# Fitting a minibinder to the strand edge of a GIY-YIG protein

An exposed β-strand edge poses a twofold chemical problem: its backbone needs hydrogen-bond partners, while the surrounding side chains need a surface that matches their shape and charge. On this target, a GIY-YIG domain-containing protein from the Patescibacteria group, those side chains mixed aromatic and aliphatic groups with charged ones.

Target sequence: MKFYYVYLLYNPKKNFIYIGYSENLKQRVQEHDKGKVKSTKFYTPLKLIFYEAYPTRSDAQRREKYLKSNKGRTTLMTMMKDFFEKG

Starting minibinder: QKIRRTDGRIIVEFPFKDAKDSEERTLELLDEALDLFEQFAKETGSKNVRATFAYREKDGKIKSVEITFEKL

Co-folded model of the target and the binder:
Amino acid sequence: MKFYYVYLLYNPKKNFIYIGYSENLKQRVQEHDKGKVKSTKFYTPLKLIFYEAYPTRSDAQRREKYLKSNKGRTTLMTMMKDFFEKG
Amino acid sequence: QKIRRTDGRIIVEFPFKDAKDSEERTLELLDEALDLFEQFAKETGSKNVRATFAYREKDGKIKSVEITFEKL
Repeated sequence: MKFYYVYLLYNPKKNFIYIGYSENLKQRVQEHDKGKVKSTKFYTPLKLIFYEAYPTRSDAQRREKYLKSNKGRTTLMTMMKDFFEKG
Repeated sequence: QKIRRTDGRIIVEFPFKDAKDSEERTLELLDEALDLFEQFAKETGSKNVRATFAYREKDGKIKSVEITFEKL
């Protein structure tokens, strides 16, 4: 079964959040870590704090678009809060 | 690893040892978790499902990843 991923990268020192889509999450995260992604290369180091897997490509792409939208900001803030406060 | 089942979803926790590369460790767990997620999808008989992987941090270190399977 093939999976499609939406992921959240975070740099707390720069207060920078990046939402991404990938069909190969491991490779894509490594590309970010190695500074090979233009949109994030100046914001390393990045923490992978959240990701979702979907068996349907359109569901993952719709989720990425939602999380990048103003309506998705409340969900992002909750995910950031949960990252630091559970534990 | 800890596995919990609540109200139509499965929560899988992978506690981490004290390791420098916790992000790499959680990605290594991805394949194992996806095998379980595929079983979940087959049992529900639907592709309207999602797995969520949420890291938890304490004292500047990744403590765990919480994995939730749910029907949408």

The 72-residue binder paired its third strand with target I49, Y51 and A53, and laid its first helix across target F3, L25 and K26. All gains, losses and unchanged outcomes described here, like the structures themselves, were computed rather than measured. Each variant was compared with its parent, the best design up to that point.

## 1. R to M at position 50

Binder R50, on the third strand, lay against target E52 and Y54, hydrogen bonding to Y54 and sitting near the like-charged R63. The variant was expected to be a much weaker binder and was dropped. It could not be placed reliably on the target, suggesting that arginine's polar head was worth more than any repulsion cost.

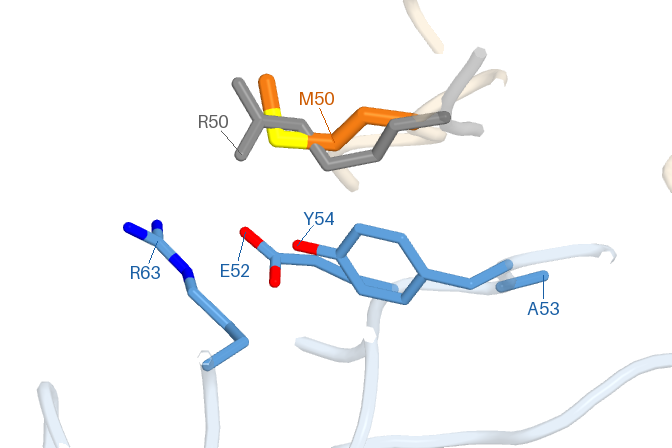
R to M at position 50, overlaid on the parent's pose, with the old side chain gray, the new one orange and target E52, A53, Y54 and R63 blue. The close-ups each come from a single predicted structure, whose polar contacts are dashed; the text follows the consensus of the predictions, so the two can differ.

## 2. F to L at position 53

In the same strand, binder F53 packed against target Y51 and paired with its backbone. Leucine was expected to make a much weaker binder, so phenylalanine stayed. The pose shifted, and the new residue paired with target I49 instead. The ring may have helped hold the strands in register.

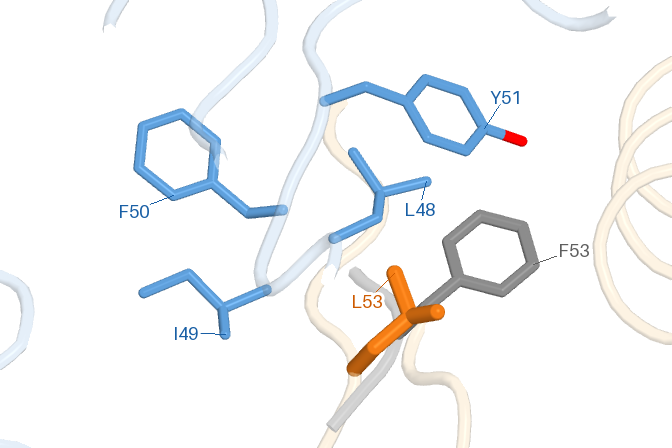
F to L at position 53 beside target L48, I49, F50 and Y51, with the parent overlaid on the new pose.

## 3. Y to L at position 55

Binder Y55 touched target L48, I49, Y51 and F83, with a backbone hydrogen bond to I49. This variant was expected to be a stronger binder and became the parent. Leucine kept the backbone bond and rested against target K47, I49 and F83, while binder E23 gained a salt bridge to target K47. Removing the bulky ring probably let the surfaces settle together.

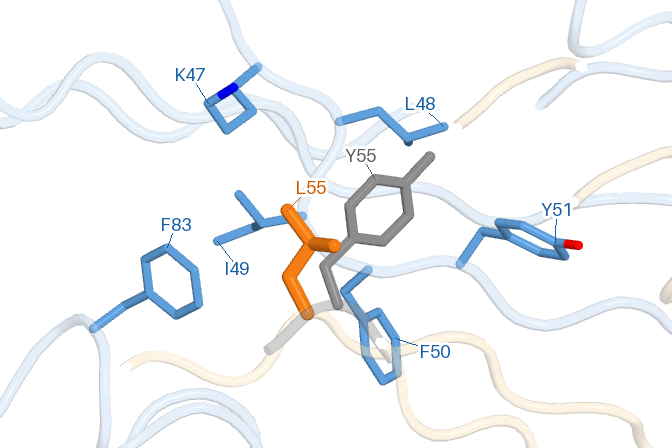
Y to L at position 55 among target K47, L48, I49, Y51 and F83.

## 4. R to M at position 50

In the new parent, binder R50 still contacted target E52 and Y54. Methionine was again expected to give a much weaker binder and was discarded. No dependable pose emerged, so the gain at position 55 apparently could not offset losing arginine.

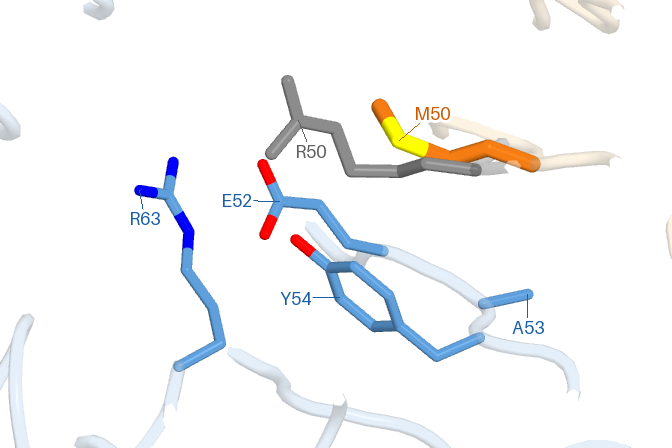
R to M at position 50 near target E52, A53, Y54 and R63.

## 5. L to Y at position 30

Binder L30, on the first helix, nestled against target L25, K26 and Y51. The expectation was a much weaker binder, and the parent stood. The model found no convincing placement, perhaps because tyrosine was too large for this recess.

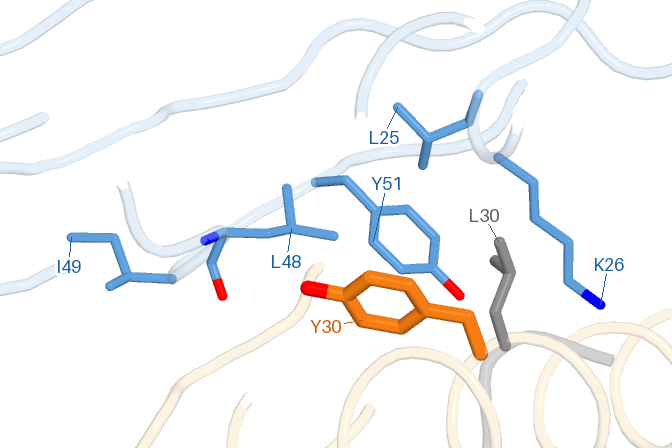
L to Y at position 30, overlaid on the parent's pose near target L25, K26, L48 and Y51.

## 6. L to I at position 30

This substitution moved the branch point of the side chain facing target L25, K26 and Y51. The variant was expected to be a comparable binder and was not kept. Isoleucine preserved those contacts and added target L48, although binder E23 lost its salt bridge. The recess seemed to accept either aliphatic shape.

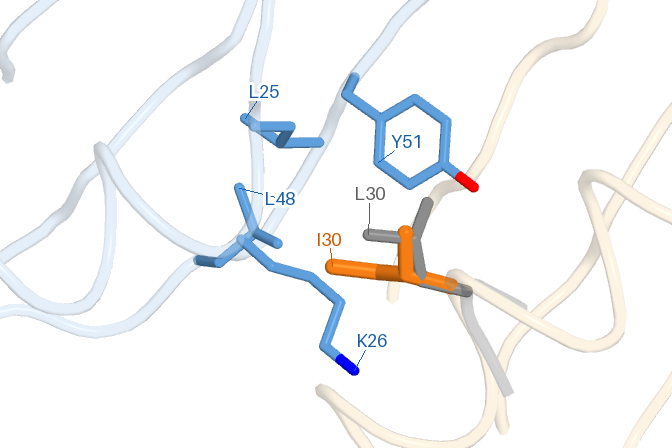
L to I at position 30 with target L25, K26, L48 and Y51.

## 7. L to A at position 55

Binder L55 lay against target K47, I49 and F83. With alanine, binding was expected to be about the same, and leucine remained. The backbone bond to target I49 survived, as did packing with I49 and F83, suggesting that this position needed little side-chain bulk.

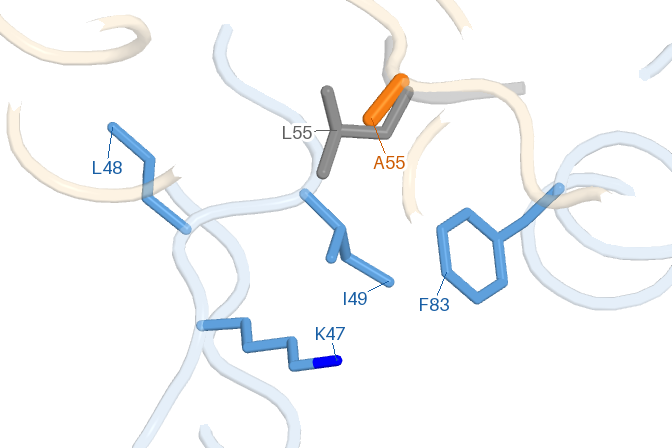
L to A at position 55 with target K47, L48, I49 and F83.

## 8. F to L at position 37

From the helix, binder F37 reached target F3, A53 and P55. The variant was expected to be a stronger binder and took over as parent. Leucine touched only target F3, but further along the helix binder S22 and T26 gained hydrogen bonds to target K47, replacing the salt bridge from binder E23. A smaller side chain may have allowed the helix to reseat.

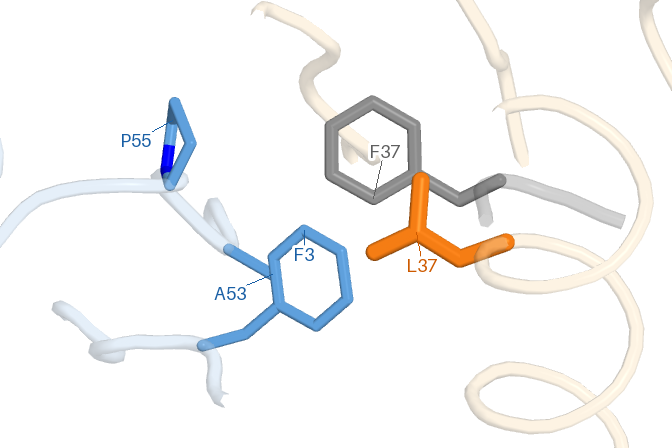
F to L at position 37 beside target F3, A53 and P55.

## 9. R to H at position 50

Binder R50 now packed only against target Y54. Histidine was expected to yield a much weaker binder and was rejected. It still touched target Y54, so the local contacts did not explain the loss. Elsewhere, binder T26 let go of target K47, and binder L34 of target F3.

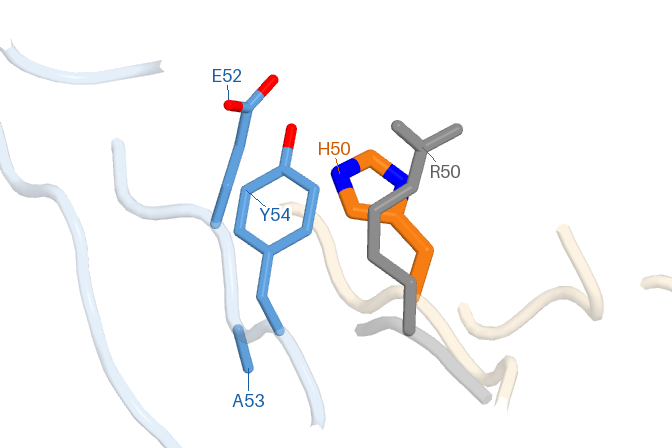
R to H at position 50 near target E52, A53 and Y54.

## 10. E to Y at position 23

Binder E23, on the helix, only grazed target K47. The variant was expected to be neither a stronger nor a weaker binder, leaving the parent in place. Tyrosine reached target D33, while target K47 traded its hydrogen bonds with binder S22 and T26 for a salt bridge with binder E57. These changes may have cancelled out.

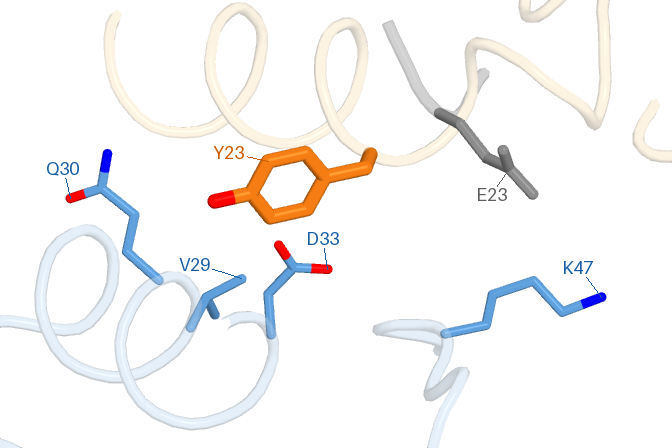
E to Y at position 23 with target V29, Q30, D33 and K47.

## 11. L to K at position 27

Binder L27 leaned on K26 and Q30 of the target's helix. A much weaker binder was expected, and the substitution was dropped. There was no reliable pose; a positive charge beside target K26 plausibly replaced hydrophobic packing with repulsion.

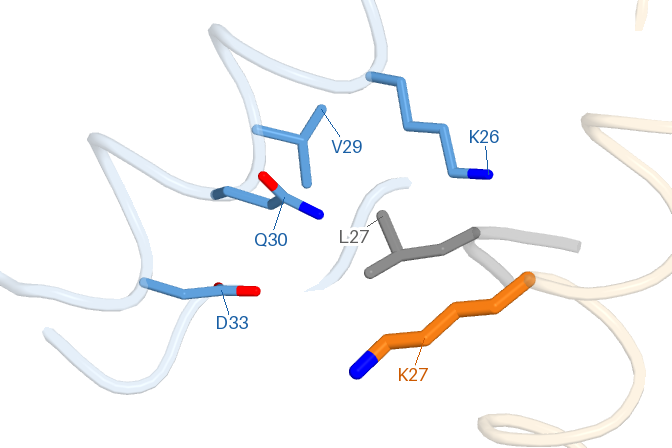
L to K at position 27 near target K26, V29, Q30 and D33.

## 12. R to Q at position 50, F to L at position 53 and A to S at position 54

Along the strand, binder R50 touched target Y54, binder F53 covered target L48 through Y51, and binder A54 brushed target I49 and F50. The combination was expected to be a much weaker binder and was set aside. Without a trustworthy pose or separate variants in this parent, blame could not be apportioned, although leucine at position 53 had fared badly before.

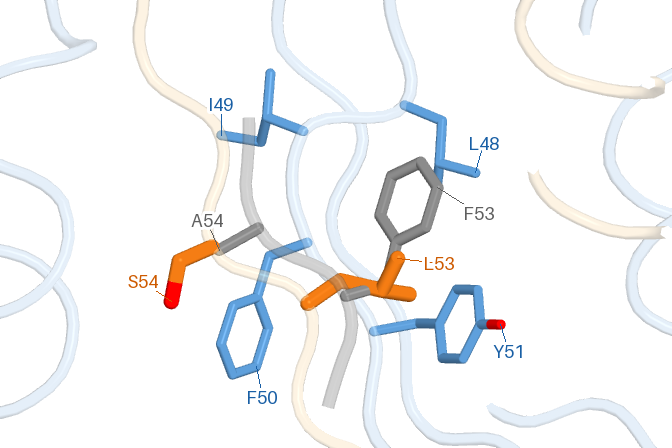
F to L at position 53 and A to S at position 54, overlaid on the parent's pose beside target L48 through Y51.

## 13. E to R at position 38, K to D at position 47 and E to Y at position 57

Binder E38, on the helix, skimmed target M1 and F3. The binder's loop residue K47 touched target M1, and its strand residue E57 just reached target F83. The variant was expected to be a stronger binder, and all three substitutions were carried forward.

Binder R38 hydrogen bonded to the backbone of target M1, which binder D47 also touched. Binder Y57 packed against target F84 and paired with the backbone of F83 and E85, while binder D59 bonded to the backbone of target E85 and G87. Extended pairing may have helped, but no substitution could be credited alone.

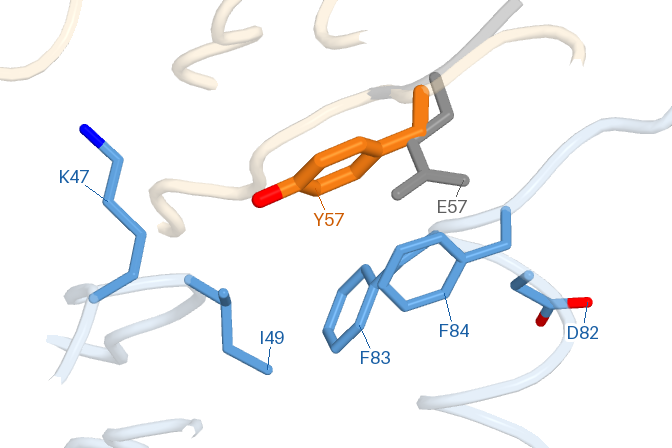
E to Y at position 57 with target K47, I49, D82, F83 and F84.

## 14. L to R at position 30, R to E at position 50 and Y to W at position 57

Binder L30 sat among target L25, K26, L48 and Y51, binder R50 against target Y54, and binder Y57 against target F84. This variant was expected to be a much weaker binder and went no further. It had no credible pose. Burying a charge at position 30 or reversing one at position 50 could have been responsible, but neither was isolated.

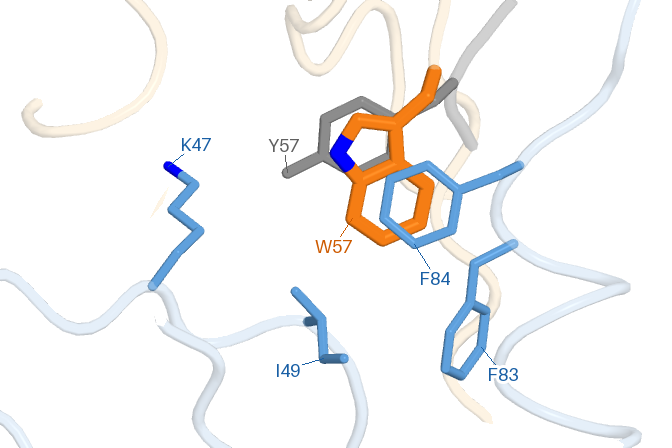
Y to W at position 57, overlaid on the parent's pose near target K47, I49, F83 and F84.

## 15. L to M at position 34

Binder L34, on the helix, contacted target F3. Methionine was expected to produce a much weaker binder, so leucine stayed. The longer chain reached target Y5 and A53 as well, but the hydrogen bonds from binder S22 and T26 to target K47 disappeared. Extra local packing may have disturbed the seating of the helix.

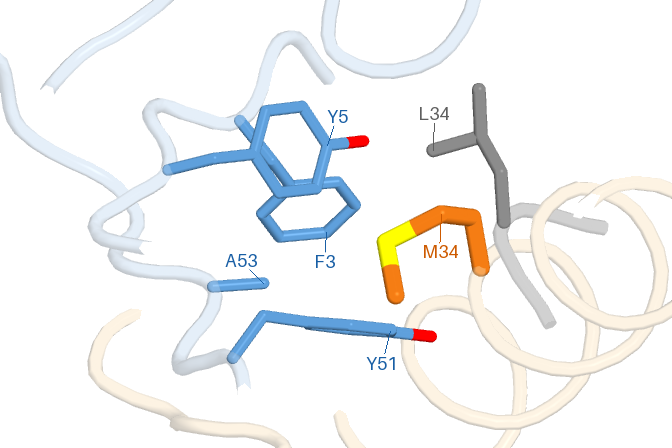
L to M at position 34 among target F3, Y5, Y51 and A53.

## 16. Y to S at position 57

Binder Y57 lay against target F84 and paired with the backbone of F83 and E85. Serine was expected to give a similar binder and was not adopted. It touched target F83, and the backbone bonds from binder positions 57 and 59 were lost. Other contacts, including binder L55 with target F83, perhaps compensated; neither the ring nor the extended pairing seemed essential.

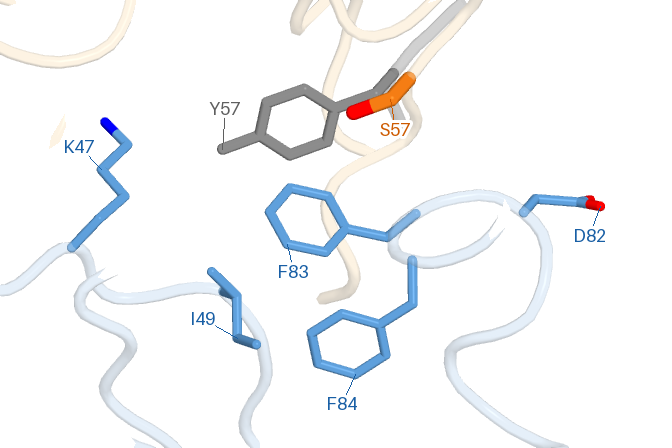
Y to S at position 57 with target K47, I49, D82, F83 and F84.

## 17. L to S at position 30

Binder L30 filled the space between target L25, K26, L48 and Y51. The serine variant was expected to be a much weaker binder and was discarded. Serine made no lasting target contact and the pose shifted, consistent with the loss of a hydrophobic anchor.

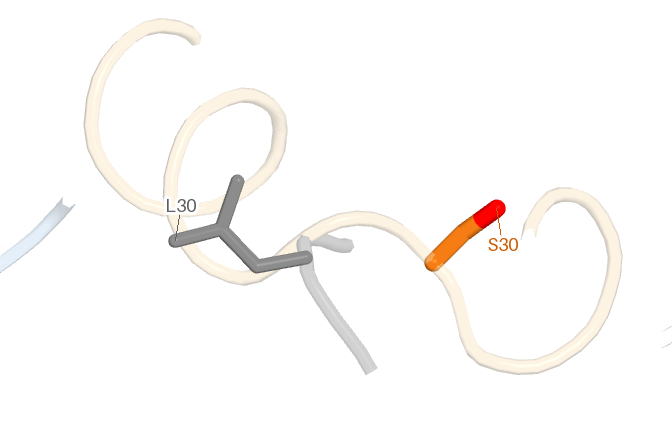
L to S at position 30, with the parent overlaid on the new pose.

## What the predictions favored

The best design was variant 13, with L at positions 37 and 55, R at 38, D at 47 and Y at 57. It had a confidently modelled interface and was expected to be a much stronger binder than the starting design.

Final sequence: QKIRRTDGRIIVEFPFKDAKDSEERTLELLDEALDLLRQFAKETGSDNVRATFALRYKDGKIKSVEITFEKL

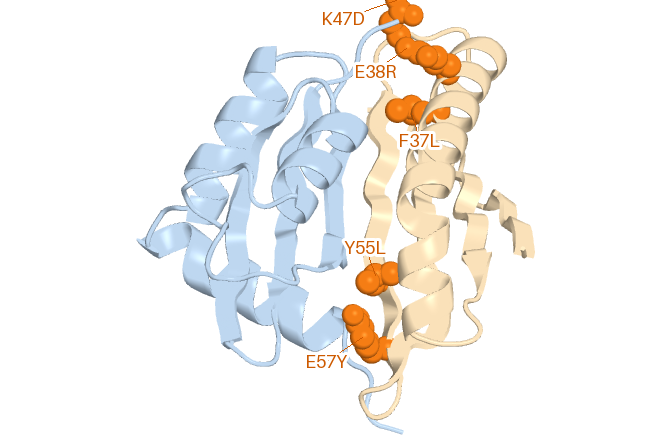
The final complex, with the target pale blue, the binder pale orange and side chains that differ from the start as orange spheres.

The predictions favored a binder strand paired through positions 51, 53 and 55 with target A53, Y51 and I49. On that strand, they preferred arginine at 50, phenylalanine over leucine at 53, and leucine or alanine at 55. Position 57 accepted tyrosine or serine.

On the binder's helix, they favored a medium-sized aliphatic anchor at 30 and leucines at 27, 34 and 37, while position 23 tolerated glutamate or tyrosine. Polar contacts bordered this patch in the best design, with binder S22 and T26 bonding to target K47 and binder D31 to target K26. The predictions argued against replacing binder R50, placing tyrosine or serine at 30, putting lysine at 27, or using methionine at 34, despite its added contacts.